# Shaping a nanobody against a CopY family transcriptional regulator

Target, a Lewinellaceae CopY family regulator (possibly one domain): MEIPDPHQLSRRERQIMDLFFQHGELSAQAVQEQLPDAPGYATVRSLLRILEEKGHLSHSKSGRQFIYRPVAGVEKVKHQRLNHLLRTFFGGSISEAVAAFIQDPDNDLRPEELEELDKIIREARDK

Starting nanobody: DVQLVESGGGLVQPGGSLRLSCAASESLSSDDDMAWYRQGPGEQRELVAVIEGNGDTYYADSVKGRFTISRDNAKNMVYLLMSNLRPEDTAVYYCNRDGDSPWGQGTQVTVSS

The site is mostly helical. It includes basic target residues (Arg11, Arg12, Arg45, Arg49, Lys54), small ones (Gly40, Ala42, Thr43, Ser46), hydrophobic Leu47 and Ile50, and acidic Glu53. Numbering is sequential along each chain, with no antibody scheme.

All structures and binding effects are model predictions, and experiments might disagree. Each step is compared with the reference, the best design so far.

## Glu52Asp + Ser101Ala

The binder's CDR2 Glu52 rests on target Gly40 and Ala42, and the backbone of CDR3 Ser101 hydrogen-bonds to target Arg49. What happens when both shrink?

Result: The variant badly underperforms in silico. With no reliable pose, neither substitution can be singled out.

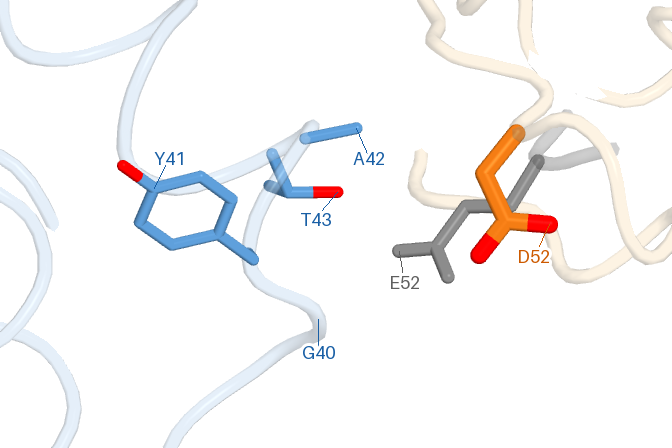
Glu52Asp near target Gly40, Ala42 and Thr43, with the old side chain gray, the new one orange and target residues blue. Only one of the repeated predictions is pictured each time, with dashes for its possible hydrogen bonds; only those that persist from model to model count as bonds in the text.

## Asp98Lys + Ser101Arg

CDR3 Asp98 and Ser101 hydrogen-bond through their backbones to target Arg45 and Arg49, respectively. How do basic replacements fare?

Result: They underperform severely in silico, and the binder's placement is uncertain. Repulsion from the target's arginines is a plausible cause.

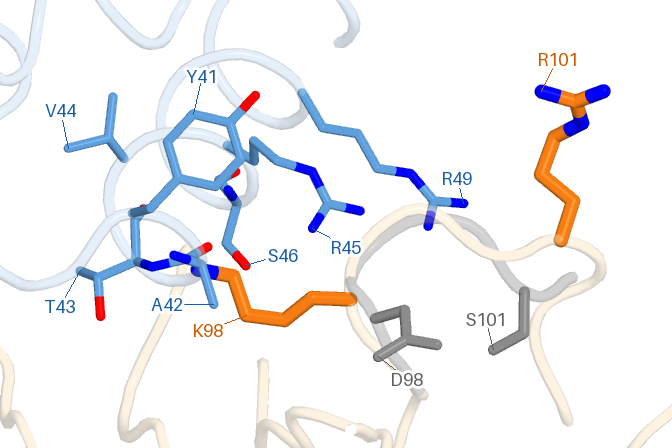
Asp98Lys + Ser101Arg, laid onto the reference pose, near target Arg45 and Arg49.

## Asp33Glu + Val50Ala

CDR1 Asp33 touches target Ala42, while CDR2 Val50 touches target Thr43. What if the first lengthens and the second shortens?

Result: The pair falls far behind in silico. No dependable pose emerges to explain why.

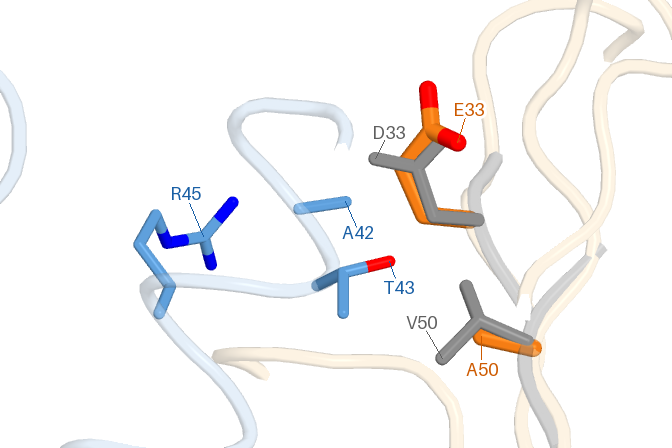
Asp33Glu + Val50Ala, laid onto the reference pose, near target Ala42 and Thr43.

## Gly99Val

CDR3 Gly99 offers a backbone hydrogen bond to target Arg49. What does adding a side chain do?

Result: Gly99Val outperforms in silico and becomes the reference. Valine keeps the bond and lies against target Arg45, although binder Asp98 loses its bond to that arginine. The added packing probably outweighs the loss, since arginine's stem offers a nonpolar surface.

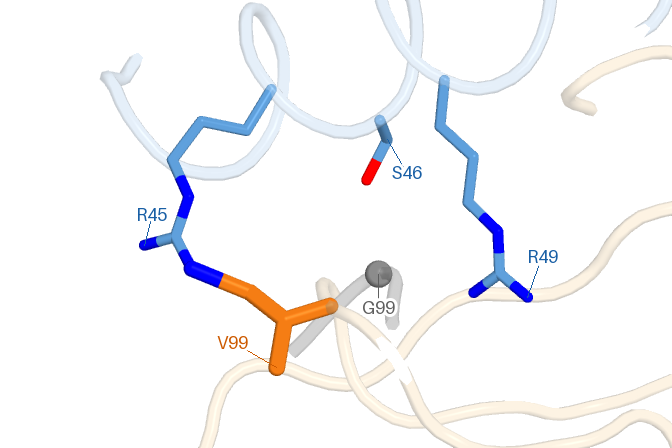
Gly99Val beside target Arg45, Ser46 and Arg49.

## Val50Ala

Binder Val50 sits against target Thr43. How does alanine do on its own?

Result: It underperforms in silico. Alanine hardly reaches Thr43, and the lost packing seems to outweigh a new hydrogen bond from binder Glu52 to that residue's backbone.

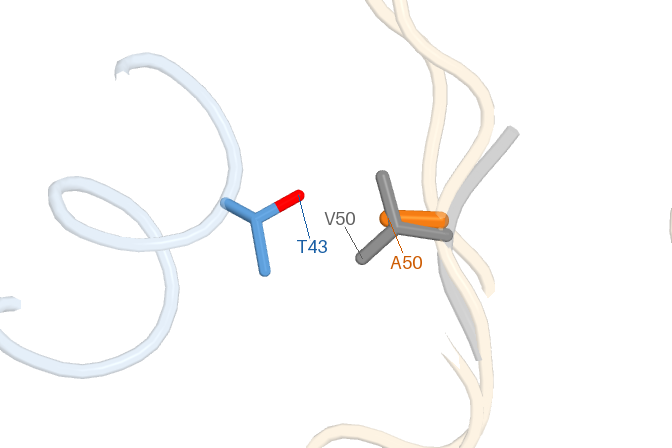
Val50Ala beside target Thr43.

## Glu52Ser + Tyr58Phe

Binder Glu52 now contacts target Gly40, Ala42 and Thr43, hydrogen-bonding to the first and last. CDR2 Tyr58 lies against target Arg12 and Thr43. What follows from trimming both?

Result: The design underperforms by a wide margin in silico. Ser52 makes no lasting contact, Phe58 keeps only Thr43, and binder Asp61 loses its salt bridge to target Arg11. New packing by binder Val50 and Val99 apparently cannot compensate.

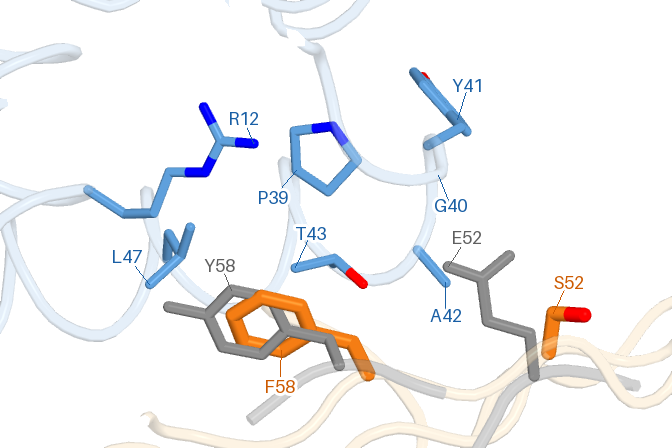
Glu52Ser + Tyr58Phe near target Arg12, Gly40, Ala42 and Thr43.

## Asn96Trp + Val99Tyr

CDR3 Asn96 only grazes target Arg49, while Val99 engages target Arg45 and Arg49. What do two aromatics bring?

Result: In silico, the variant underperforms heavily and has no trustworthy pose. Crowding is possible, but unproven.

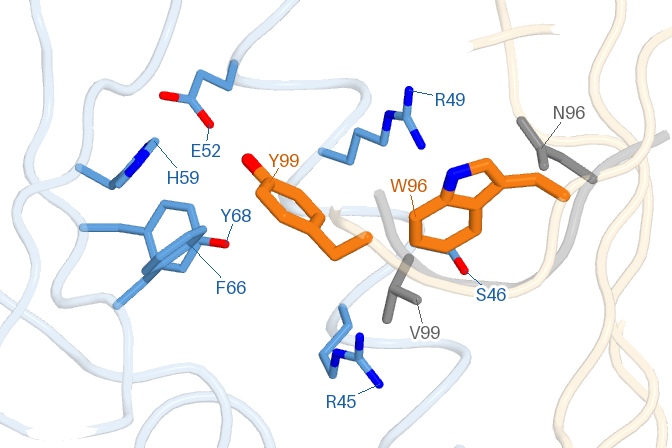
Asn96Trp + Val99Tyr near target Arg45, Ser46 and Arg49.

## Val50Ile

Binder Val50 meets target Thr43. What about one more carbon?

Result: Isoleucine underperforms in silico despite keeping the contact. Since alanine also loses ground, valine's size seems to fit best.

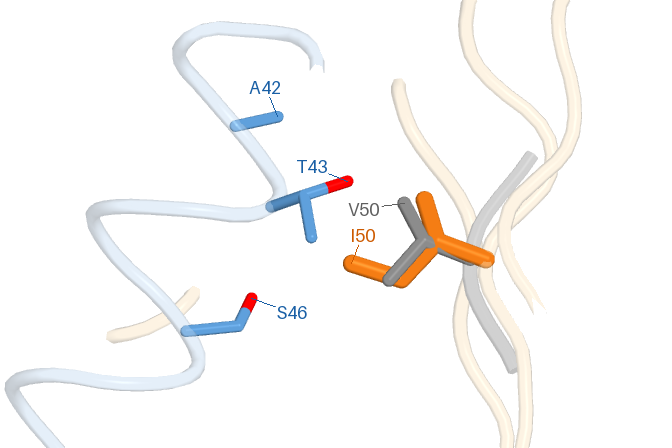
Val50Ile near target Ala42, Thr43 and Ser46.

## Asp98Glu

Binder Asp98 just brushes target Arg45. Does a longer acid change anything?

Result: It ties in silico, so the reference stays. Glu98 makes a backbone hydrogen bond to target Arg49, but the longer side chain forms no salt bridge.

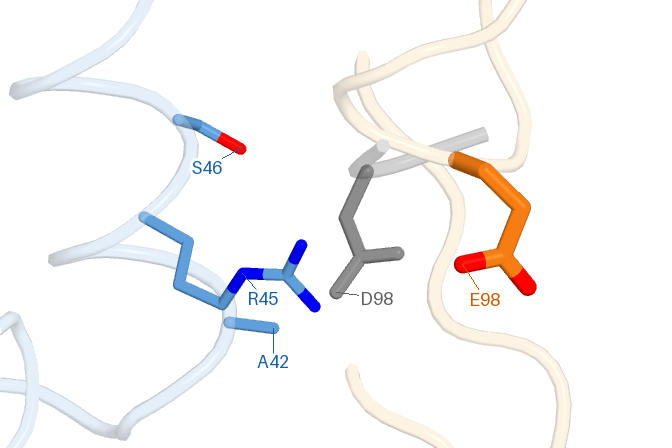
Asp98Glu near target Ala42, Arg45 and Ser46.

## Arg97Phe

CDR3 Arg97 has no persistent target contact. Does its identity matter?

Result: Performance in silico is about level, and the substitution is not kept. Phe97 also stays clear of the target. Binder Val99 gains packing on target Ser46, and Asp100 a salt bridge to target Arg45, without evident benefit.

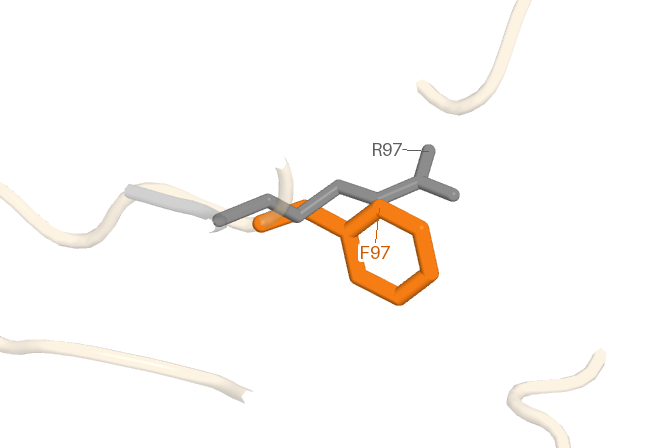
Arg97Phe, with no target residue close enough to draw.

## Asp98Asn + Asp100Glu

CDR3 Asp98 and Asp100 lightly touch target Arg45 and Arg49, respectively. What if one turns neutral and the other lengthens?

Result: The pair outperforms in silico and is carried forward. Asn98 remains marginal, while Glu100 forms a salt bridge with Arg45. Binder Val99 adds packing on target Ala42, and Glu52 bonds to the target Thr43 backbone. Charge pairing may help, though neither substitution is tested alone.

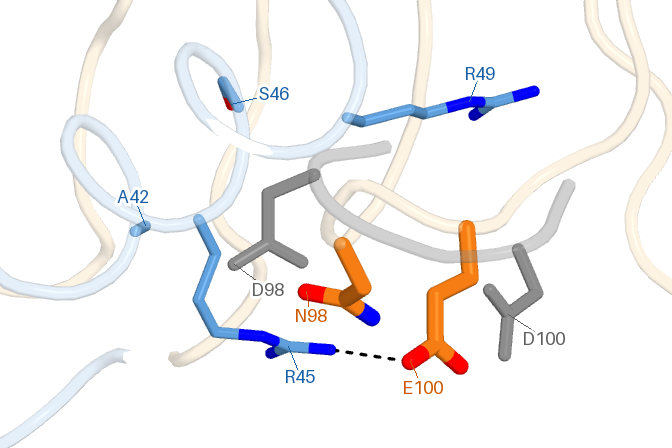
Asp98Asn + Asp100Glu near target Arg45 and Arg49.

## Tyr58Ser + Val99Tyr

Binder Tyr58 covers target Arg12 and Thr43, and Val99 lies on target Ala42, Arg45 and Arg49. What if position 58 loses a ring and 99 gains one?

Result: The variant greatly underperforms in silico and docks differently. Ser58 meets target Ile50, while Tyr99 lands on target Arg12, Pro39, Thr43 and Leu47. The new ring seems to take the old ring's place, displacing the binder.

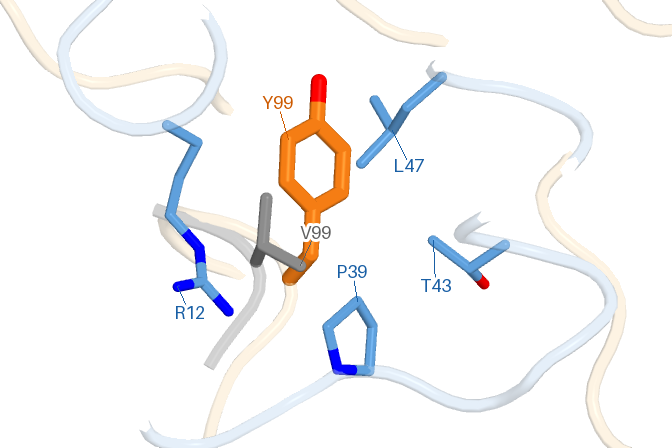
Val99Tyr near target Arg12, Pro39, Thr43 and Leu47, with the old binder laid onto the new pose.

## Tyr58Phe + Ser101Glu

Binder Tyr58 contacts target Arg12 and Thr43, and the Ser101 backbone bonds to target Arg49. How does dropping the tyrosine hydroxyl combine with adding an acid?

Result: Together they underperform in silico. Phe58 retains both contacts, but Glu101 scarcely meets Arg49, and binder Glu100 loses its salt bridge. Despite some gains nearby, CDR3 may be less well seated.

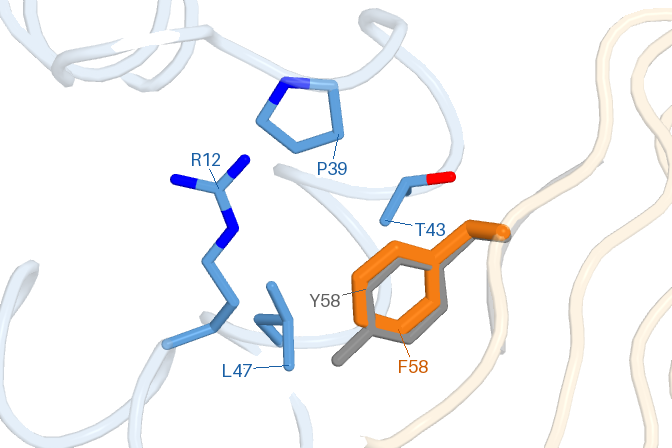
Tyr58Phe near target Arg12 and Thr43.

## Tyr58Asn + Asn98Ser

Binder Tyr58 spans target Arg12 and Thr43, whereas Asn98 skims target Arg45. How do smaller polar residues fare?

Result: They underperform sharply in silico. Ser98 hydrogen-bonds to target Ser46, but Asn58 loses Arg12, and binder Glu52 lets go of target Gly40 and its bonds to Thr43. The ring may help hold CDR2 in place.

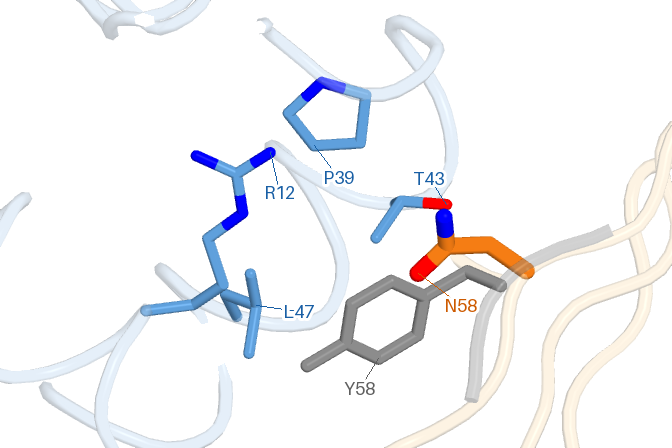
Tyr58Asn near target Arg12 and Thr43.

## Tyr58His + Ser101Gly

Binder Tyr58 rests on target Arg12 and Thr43, and Ser101 reaches target Arg49 through its backbone. What about a smaller ring and a glycine?

Result: This design underperforms by a long way in silico. Gly101 keeps the backbone bond, but His58 trades Arg12 for target Pro39, and binder Glu52 loses its Thr43 bonds. Disruption of CDR2 is again a likely cause.

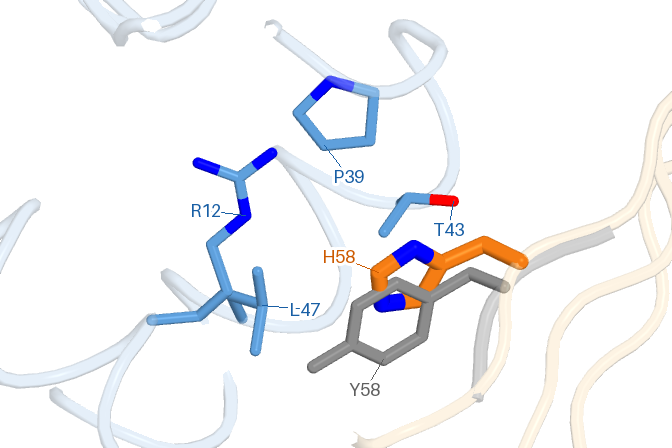
Tyr58His near target Arg12, Pro39 and Thr43.

## Asn96Trp + Val99Gln

Binder Asn96 barely meets target Arg49, while Val99 touches target Ala42, Arg45 and Arg49. What comes of tryptophan paired with glutamine?

Result: The combination strongly underperforms in silico. Trp96 packs against target Ser46 and Arg49, but Gln99 has no stable contact, and framework Tyr37 loses its hydrogen bond to Ser46. Tryptophan's bulk, the missing valine or both could be responsible.

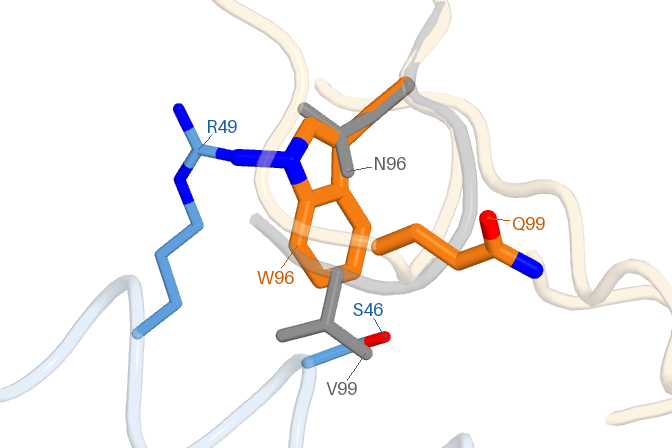
Asn96Trp + Val99Gln near target Ser46 and Arg49, with the old binder laid onto the new pose.

## Asp33Val + Val99Ser

Binder Asp33 and Val99 share target Ala42, and Val99 also contacts target Arg45 and Arg49. What if the first turns nonpolar and the second polar?

Result: The variant drops far below the reference in silico. Its pose is unresolved, so lost packing at position 99 is only a guess.

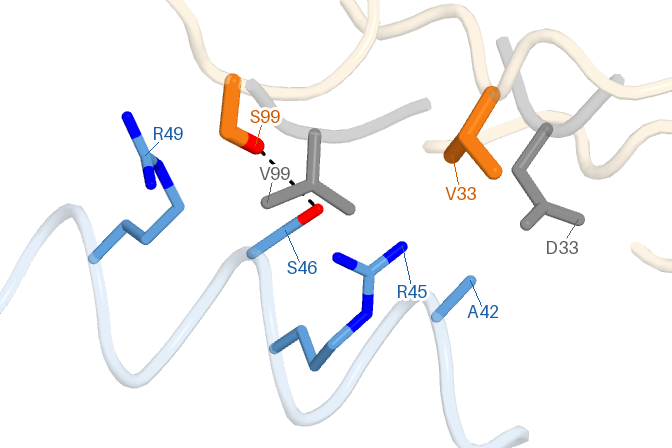
Asp33Val + Val99Ser near target Ala42, Arg45 and Arg49.

## Asn96Leu + Ser101Gly

Binder Asn96 makes glancing contact with target Arg49, which the Ser101 backbone also bonds to. How do leucine and glycine compare?

Result: They outperform in silico, giving a new reference. Leu96 packs against Arg49, and Gly101 preserves the bond. Binder Tyr37 adds packing on target Ser46, and the Asn98 backbone bonds to target Arg45. Leucine may cover the arginine without tryptophan's bulk, though glycine could contribute too.

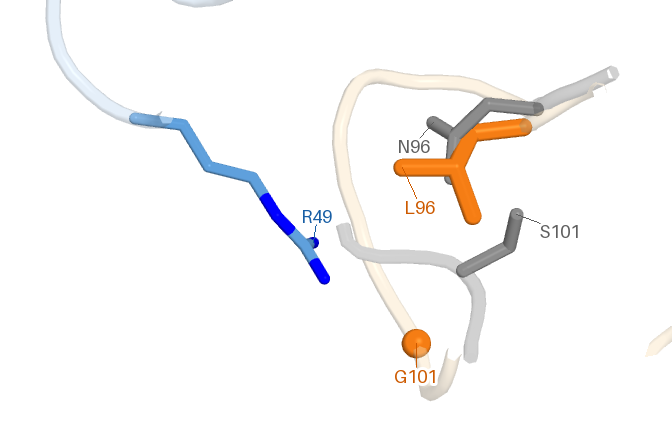
Asn96Leu + Ser101Gly beside target Arg49.

## Tyr58Phe

Binder Tyr58 still lies on target Arg12 and Thr43. What does removing only its hydroxyl do?

Result: The two designs are about even in silico, and tyrosine stays. Phe58 keeps both contacts, so the hydroxyl looks dispensable. This points to Glu52Ser and Ser101Glu in the earlier losses with Tyr58Phe, although those steps use different references.

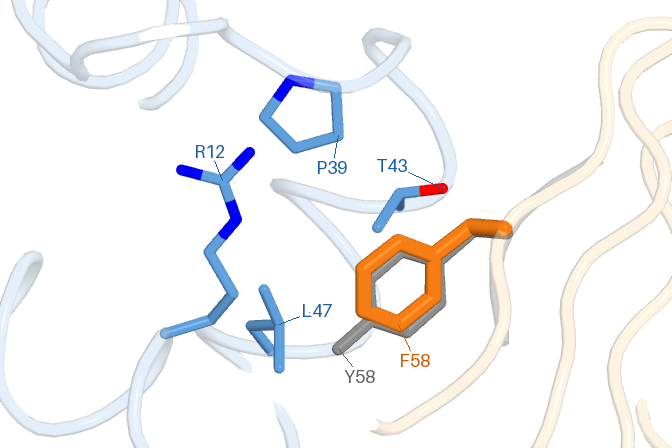
Tyr58Phe against target Arg12 and Thr43.

## The final design

The best design carries Asn96Leu + Asp98Asn + Gly99Val + Asp100Glu + Ser101Gly, all in CDR3. It far outperforms the start in silico, with a confidently predicted interface.

Final nanobody: DVQLVESGGGLVQPGGSLRLSCAASESLSSDDDMAWYRQGPGEQRELVAVIEGNGDTYYADSVKGRFTISRDNAKNMVYLLMSNLRPEDTAVYYCLRNVEGPWGQGTQVTVSS

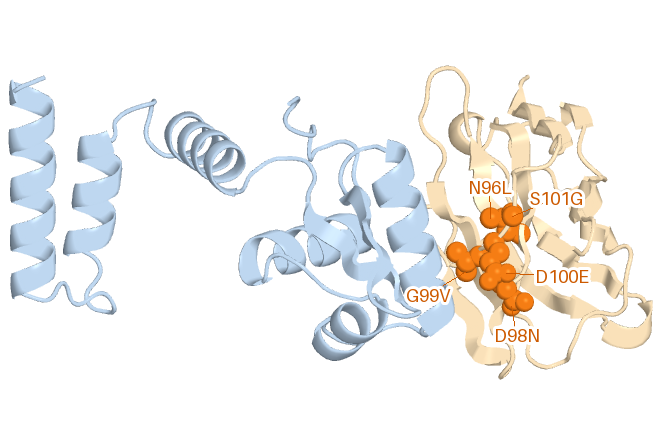
The final complex, with the target pale blue, the binder pale orange and substituted side chains as orange spheres.

## What this target wants

Around target Arg45 and Arg49, the predictions favor moderately sized nonpolar side chains (binder Leu96 and Val99), an acid at 100, and a small residue at 101 that preserves the backbone bond. Positions 97 and 98 appear more tolerant.

Around target Thr43, they favor binder Val50, the long hydrogen-bonding Glu52, and tyrosine or phenylalanine at 58, which also meets target Arg12.

The framework supplies further predicted contacts, untested by substitution: binder Tyr37 with target Ser46, Gln44 with Lys54, Leu47 with Ser46 and Leu47, Asp61 with Arg11, and both Arg45 and Trp103 with Ile50 and Glu53.

The predictions argue against alanine or isoleucine at binder position 50. From paired substitutions only, they also disfavor shortening Glu52, smaller polar residues at 58, tryptophan at 96, aromatic or polar residues at 99, and positive charges facing the target's arginines.